The target is a flavodoxin domain-containing protein from Thermoprotei.

Target sequence: MRIALVYYSRAGTTREVVKYIEGRLREHGLDVSTYELRLVREYGKPLHLNLRLITDVLFNKLVNYVGDEGFNPEAYDLIIIGTPIWVGSITPPVKSFIYRYKGLIKTPVVCFTTSLMSRDYSRKFKDILKKLGYKVVMNFSVVDGVSRSRKIIESAVKEVLKILNIQ

Starting binder sequence: QKKKKKKKHLKKHLIKLRKAILKVVPLMGLKLKKIDKAKKEAEESDDDDDKEELEEEIKEDIEDVSEFIKDYVYMVAKSLIKVLKLNQ

Predicted structure:
Amino acid sequence: MRIALVYYSRAGTTREVVKYIEGRLREHGLDVSTYELRLVREYGKPLHLNLRLITDVLFNKLVNYVGDEGFNPEAYDLIIIGTPIWVGSITPPVKSFIYRYKGLIKTPVVCFTTSLMSRDYSRKFKDILKKLGYKVVMNFSVVDGVSRSRKIIESAVKEVLKILNIQ
Amino acid sequence: QKKKKKKKHLKKHLIKLRKAILKVVPLMGLKLKKIDKAKKEAEESDDDDDKEELEEEIKEDIEDVSEFIKDYVYMVAKSLIKVLKLNQ
């Protein structure tokens, strides 16, 4: 069973979650390929004061990104896509990724969000993916990162294992 | 000297926050104007299928703006609370 983990992370929280999930899945014998999406010119910190970031999110901008070299949408049994939430929405690099592969990914998708606010933003991410034609089989929302959301992340790992074992 | 450093840090933070707010509010206005324009276009549409598609896009845009406002207000409030704690 082969899994792709695709994500964007600027402040490192999403990357930490991905590394945790990657390790847990590998402990169960799964083959995991990880793709970190990156911008050539990253958004400057602090992110909440960054006008380019705010403009890109508010006006639904697509952006040029790198990091999906060697990603083959047909090579995996499951694709997990993760993004931080910026001003109520998914990040432009992840948005650009899911638009690029619209109609090309037939593989089931798991999606998750990371956020500071204690709300389930992953429902919004799931709805965006479904409108683009993705087969979303699970969504989960991480608040603050691994330490605060360990139980949610472990439950998601358990559900991934269940999905892959169901015929 | 401790009070002087905290007072200077507070002033610098408030200036940065004010500048960001003054730039973000007009962007919210532009987004709302775009939504209003789309609503007028939907009302003028002769094609029932086009009208339904436009109305769904408008609903999505309104939801996006609502989520943006909630999160931006939260970030501003959290930033102010952090500053207040540093001055207590």

Every gain, loss and tie below, like every structure, is a computational estimate rather than a measurement.

The first candidate changes the binder's aspartate 71 to tyrosine and tyrosine 74 to leucine, both on its second helix. Asp71 lies against the target's Val87, hydrogen-bonds to Tyr121 and the Gly88 backbone, and forms a salt bridge with Arg119, while Tyr74 touches target Met117. The candidate scores below the starting design, which remains the template for further mutations. No reliable bound arrangement emerges; losing the aspartate's polar network is a plausible cause, though either mutation could contribute.

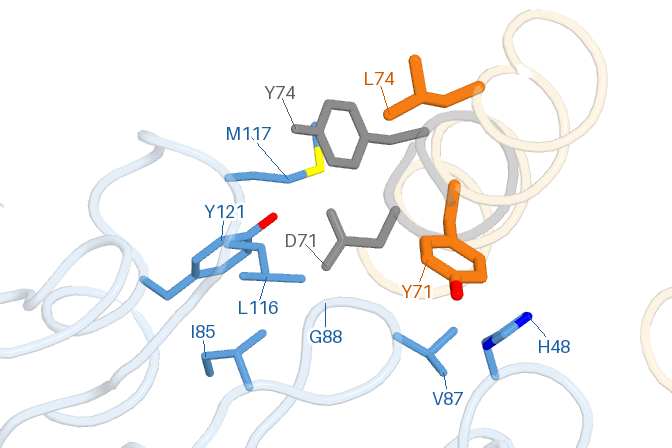
Aspartate 71 to tyrosine and tyrosine 74 to leucine, with old side chains gray, new ones orange, and target residues including Gly88, Met117 and Tyr121 blue. Here and below, any dashes link polar atoms that lie close in one sampled model; the description keeps to bonds found in a majority of the models.

Next comes glutamate 67 to aspartate, shortening a second-helix side chain that touches the target's Gly88 and pairs with its Arg119. Predicted binding tightens, and this becomes the template. Asp67 keeps both contacts and adds a salt bridge to target Lys124, so the shorter acid seems better placed between the positive charges.

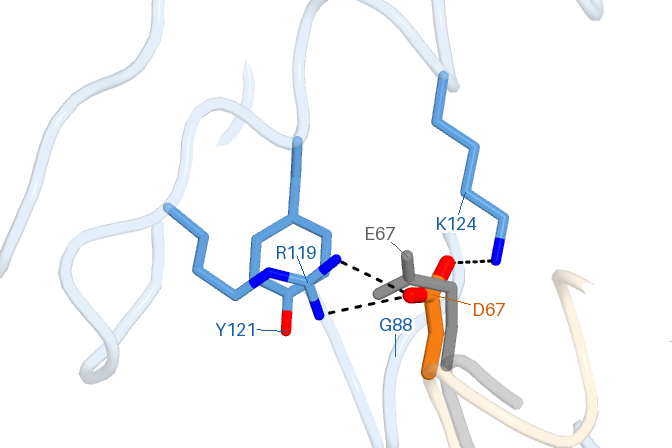
Glutamate 67 to aspartate, with target Gly88, Arg119 and Lys124.

Along the same helix, glutamate 60 to aspartate is paired with lysine 70 to arginine. Glu60 forms a salt bridge with target Lys131, and Lys70 sits near the similarly charged target Arg119. The pair scores above the template and is carried forward. Asp60 keeps the bridge, while Arg70 touches the target's Met117 and Arg119 and hydrogen-bonds to its Tyr121. These additions may outweigh binder Asp67 losing its bridge to Arg119.

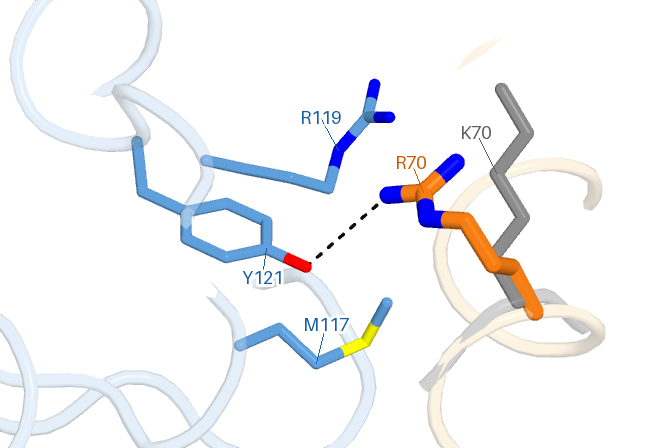
Lysine 70 to arginine, with target Met117, Arg119 and Tyr121.

Leucine 30 to methionine and phenylalanine 68 to tyrosine alter both helices. On the first, Leu30 touches target Phe59; on the second, Phe68 rests against the target's Ile54, Leu58 and Val87. This candidate scores far below the template and cannot be placed with confidence. A hydroxyl may be costly to bury in that oily patch, although the methionine could also matter.

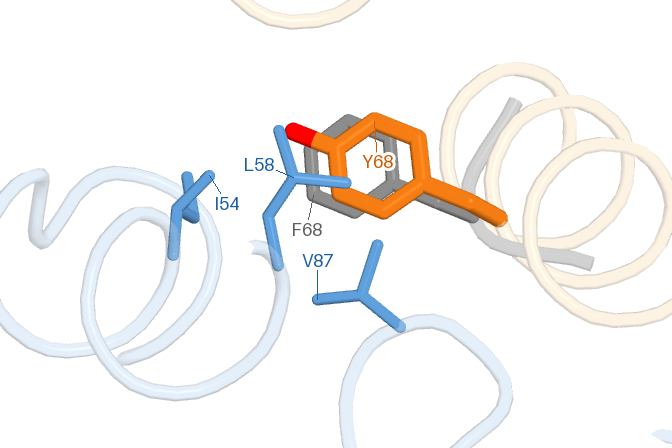
Phenylalanine 68 to tyrosine, with target Ile54, Leu58 and Val87.

Leucine 17 to isoleucine reshapes a first-helix residue that only grazes the target's His48 and Leu49. Predicted binding is about the same, so the template stays. Ile17 makes no lasting contact, while binder Lys16 settles against Leu49. There was probably little to lose.

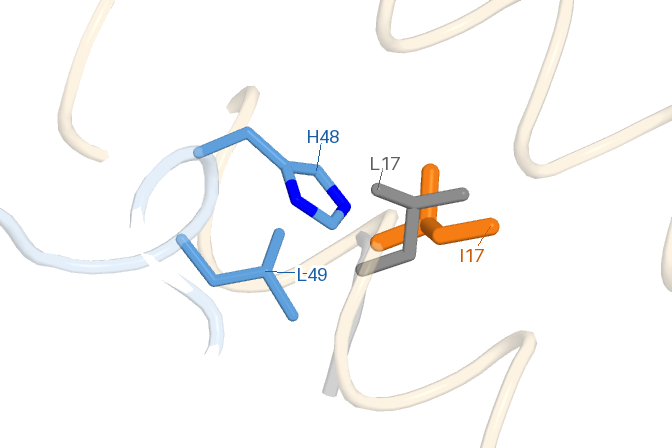
Leucine 17 to isoleucine, with target His48 and Leu49.

Farther along that helix come methionine 28 to isoleucine and lysine 31 to valine. Met28 brushes target Leu58, whereas Lys31 lies across the target's Leu58 and Phe59 and hydrogen-bonds to the Leu58 backbone. The candidate is predicted to bind far more weakly, with no dependable placement. Valine lacks lysine's reach and amino group, and two side chains branching near the backbone may also destabilize the helix.

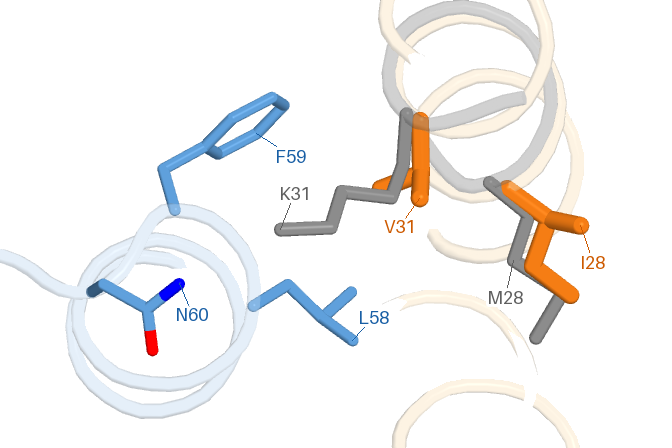
Lysine 31 to valine and methionine 28 to isoleucine, with target Leu58, Phe59 and Asn60.

Tyrosine 72 to tryptophan enlarges a second-helix ring that touches the target's Ile54 and Val87. It scores level with the template and is set aside. Trp72 keeps Val87 and hydrogen-bonds to the backbone of target His48 but loses Ile54, apparently an even trade.

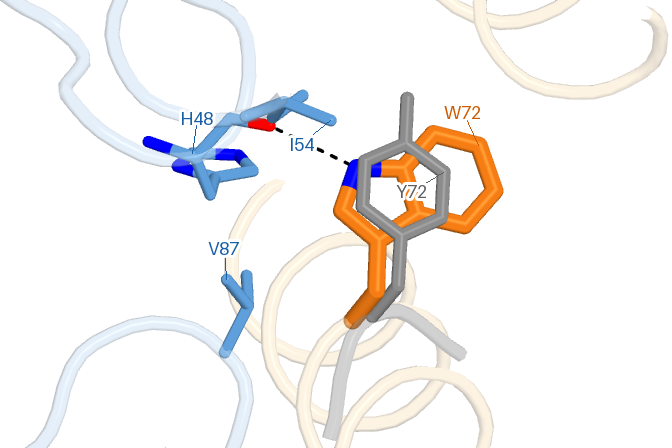
Tyrosine 72 to tryptophan, with target His48, Ile54 and Val87.

One turn away, methionine 75 to leucine replaces a residue resting on target His48. Predicted binding hardly moves, and the template stands. Leucine makes the same contact, suggesting that either nonpolar side chain can do the job.

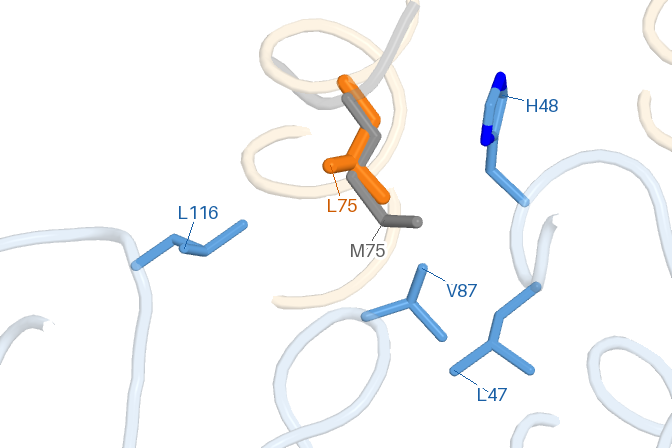
Methionine 75 to leucine, with target His48, Val87 and Leu116.

Another candidate combines tyrosine 72 to phenylalanine with methionine 75 to glutamine, revisiting those contacts with the target's Ile54, Val87 and His48. It roughly ties the template and is not kept. Phe72 holds only Val87, and Gln75 still meets His48. Elsewhere, the binder loses its hydrogen bonds to target Tyr121 but gains one to the Val87 backbone and a salt bridge to target Arg119, shifts that may cancel.

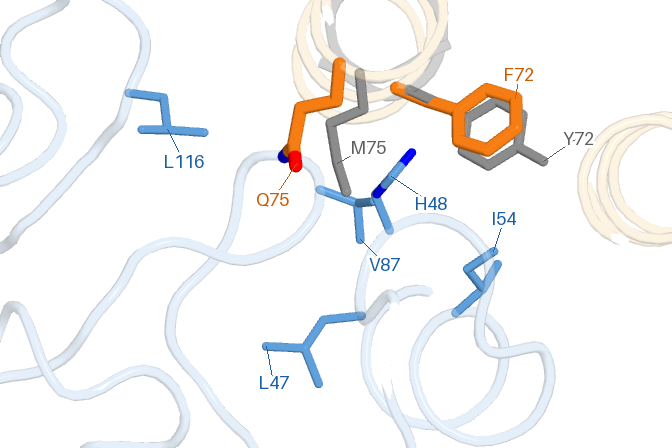
Tyrosine 72 to phenylalanine and methionine 75 to glutamine, with target His48, Ile54 and Val87.

Lysine 23 to glutamate, leucine 27 to isoleucine and aspartate 64 to glutamate arrive together. The original residues meet the target's Leu51, Phe59 and Lys124 respectively, the last through a salt bridge. Predicted binding weakens. Glu23 and Ile27 keep their partners, but Glu64 only skims the target's Ser89 and Lys124, and binder Glu56 loses its bridge to target Lys131. Poorer charge pairing may explain the decline.

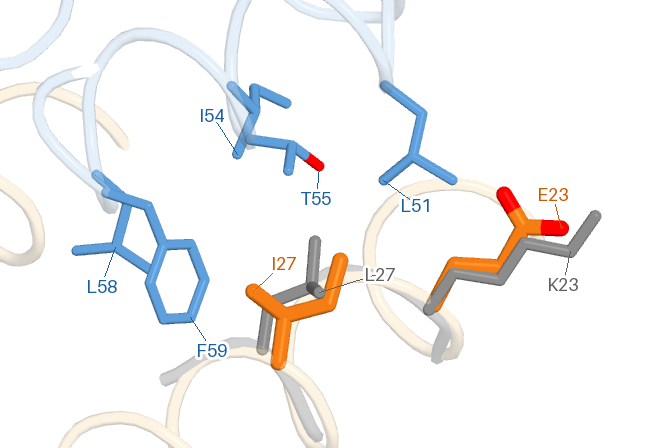
Leucine 27 to isoleucine and lysine 23 to glutamate, with target Leu51 and Phe59.

The next candidate carries leucine 17 to serine, phenylalanine 68 to methionine and arginine 70 to lysine. Leu17 is marginal to the interface, Phe68 covers the target's Ile54, Leu58 and Val87, and Arg70 bonds to target Tyr121. The result scores below the template. Ser17 stays marginal, Met68 gives up Ile54, and Lys70 lacks the hydrogen bond; either loss could be responsible.

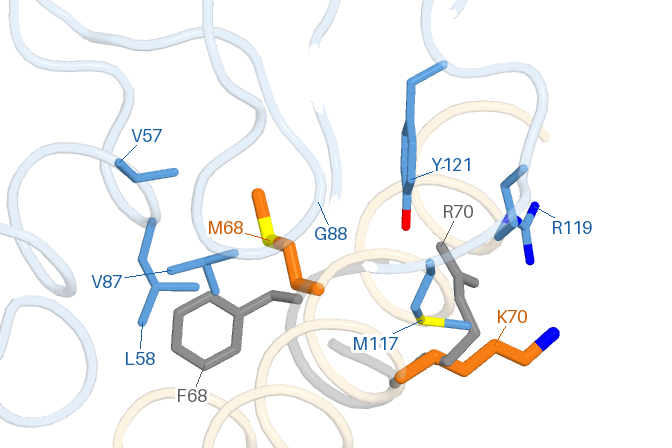
Phenylalanine 68 to methionine and arginine 70 to lysine, with target Leu58, Val87, Arg119 and Tyr121.

Aspartate 64 to serine and phenylalanine 68 to arginine change the partner of target Lys124 and the ring on that same nonpolar patch. Modelled binding is far weaker, and no trustworthy complex emerges. Removing a salt bridge while pushing a charge among oily side chains is a likely explanation.

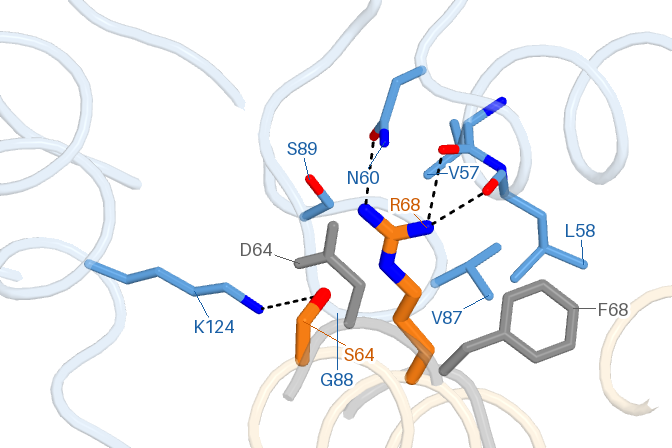
Phenylalanine 68 to arginine and aspartate 64 to serine, with target Leu58, Val87 and Lys124.

Leucine 17 to serine returns, now with aspartate 71 to serine. Leu17 grazes the target's His48 and Leu49, while Asp71 engages its Val87, Gly88, Met117 and Tyr121. The candidate scores below the template. Ser17 just reaches Leu49, and Ser71 keeps Val87 and the Gly88 backbone bond but loses Met117 and Tyr121. Binder Arg70 also lets go of Tyr121, hinting that serine supports only part of this network.

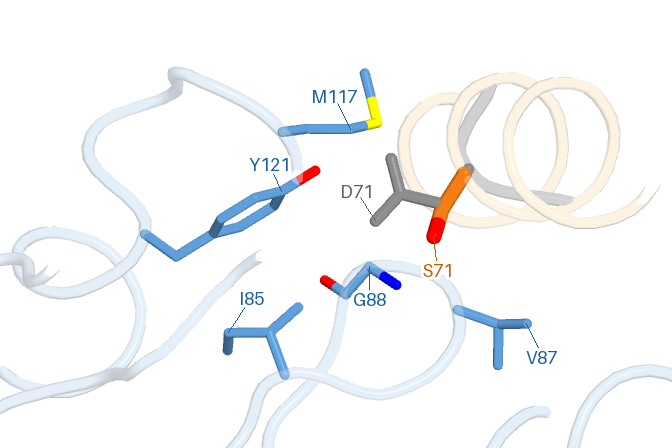
Aspartate 71 to serine, with target Val87, Gly88, Met117 and Tyr121.

Lysine 16 to arginine, tyrosine 72 to tryptophan and serine 79 to aspartate follow. On the target, Lys16 brushes Leu49, Tyr72 touches Ile54 and Val87, and Ser79 hydrogen-bonds to His48. This combination is predicted to bind more tightly and becomes the template. The binder's Arg16 and Leu17 now rest on Leu49, Trp72 lies against His48 and bonds to its backbone, and Asp79 keeps the serine's hydrogen bond. Since tryptophan alone was neutral, the gain probably needs at least one of its companions.

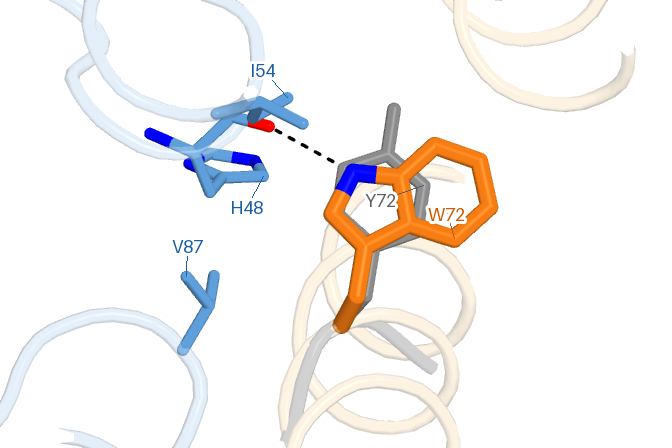
Tyrosine 72 to tryptophan, with target His48, Ile54 and Val87.

On the first helix, histidine 13 to leucine accompanies alanine 20 to valine. His13 has no consistent partner, and Ala20 touches target Leu49. The candidate scores above the template and replaces it. Val20 keeps the contact and Leu13 just reaches the same leucine, so a more hydrophobic surface around Leu49 may be what helps.

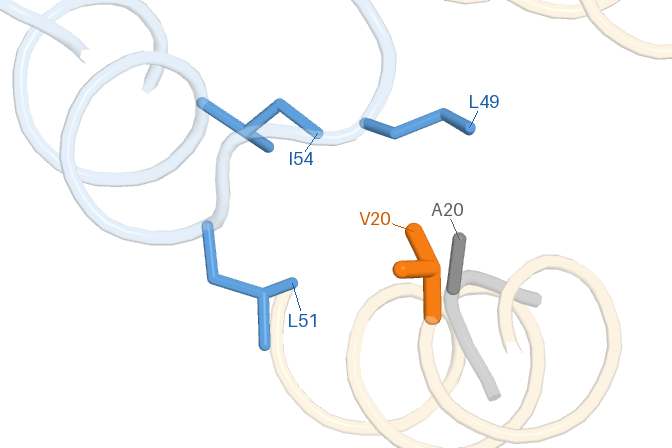
Alanine 20 to valine, with target Leu49, Leu51 and Ile54.

Methionine 28 to valine, glycine 29 to alanine and methionine 75 to leucine are then combined. Met28 touches target Leu58, Gly29 has no lasting target contact, and Met75 meets target His48. Predicted binding tightens, and all three are kept. The contacts do not explain why: Val28 only grazes Leu58, Ala29 gains no partner, and Leu75, neutral alone earlier, still meets His48. Alanine may steady the helix better than flexible glycine.

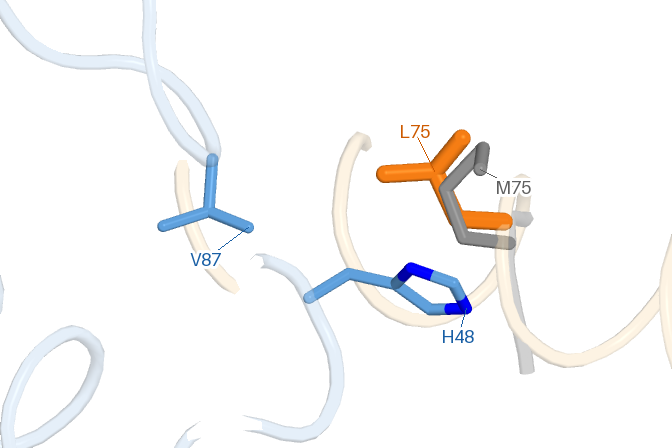
Methionine 75 to leucine, with target His48 and Val87.

That candidate is the best overall, scoring far above the starting design with a confidently predicted interface.

Final binder sequence: QKKKKKKKHLKKLLIRLRKVILKVVPLVALKLKKIDKAKKEAEESDDDDDKEELEEEIKDDIEDVSDFIRDWVYLVAKDLIKVLKLNQ

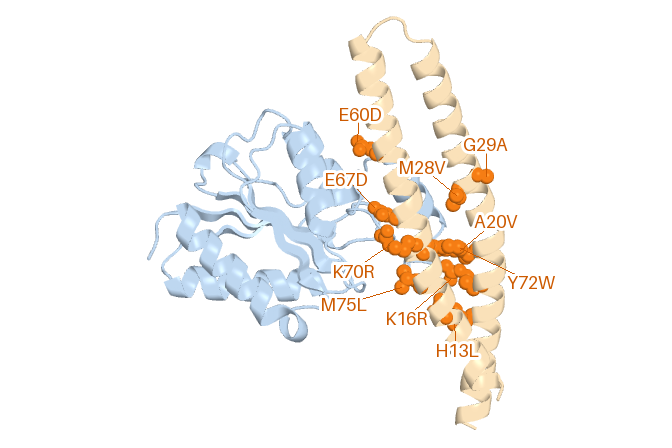
The final complex, with the target pale blue, the binder pale orange, and side chains that differ from the start as orange spheres.

For this target, the predictions favor a nonpolar center with well-placed polar groups beside it. Binder Phe68 covers the target's Ile54, Leu58 and Val87, with an aromatic ring at 72 alongside. On the first helix, Arg16 and hydrophobic residues at 17 and 20 gather around target Leu49, leucines at 27 and 30 meet target Phe59, and the long Lys31 reaches the Leu58 backbone.

On the second helix, the favored pattern is glutamate at 56 and aspartates at 60, 64 and 67, facing the target's Lys131 and Lys124. Binder Arg70 and Asp71 hydrogen-bond to target Tyr121, with Asp71 also holding the target's Gly88 backbone, while Trp72, Asp79 and the fairly tolerant position 75 meet target His48. The changes to avoid are polar or charged groups at 68, a short branched residue at 31, and replacing the aspartates at 64 or 71, though each was tested only alongside other mutations.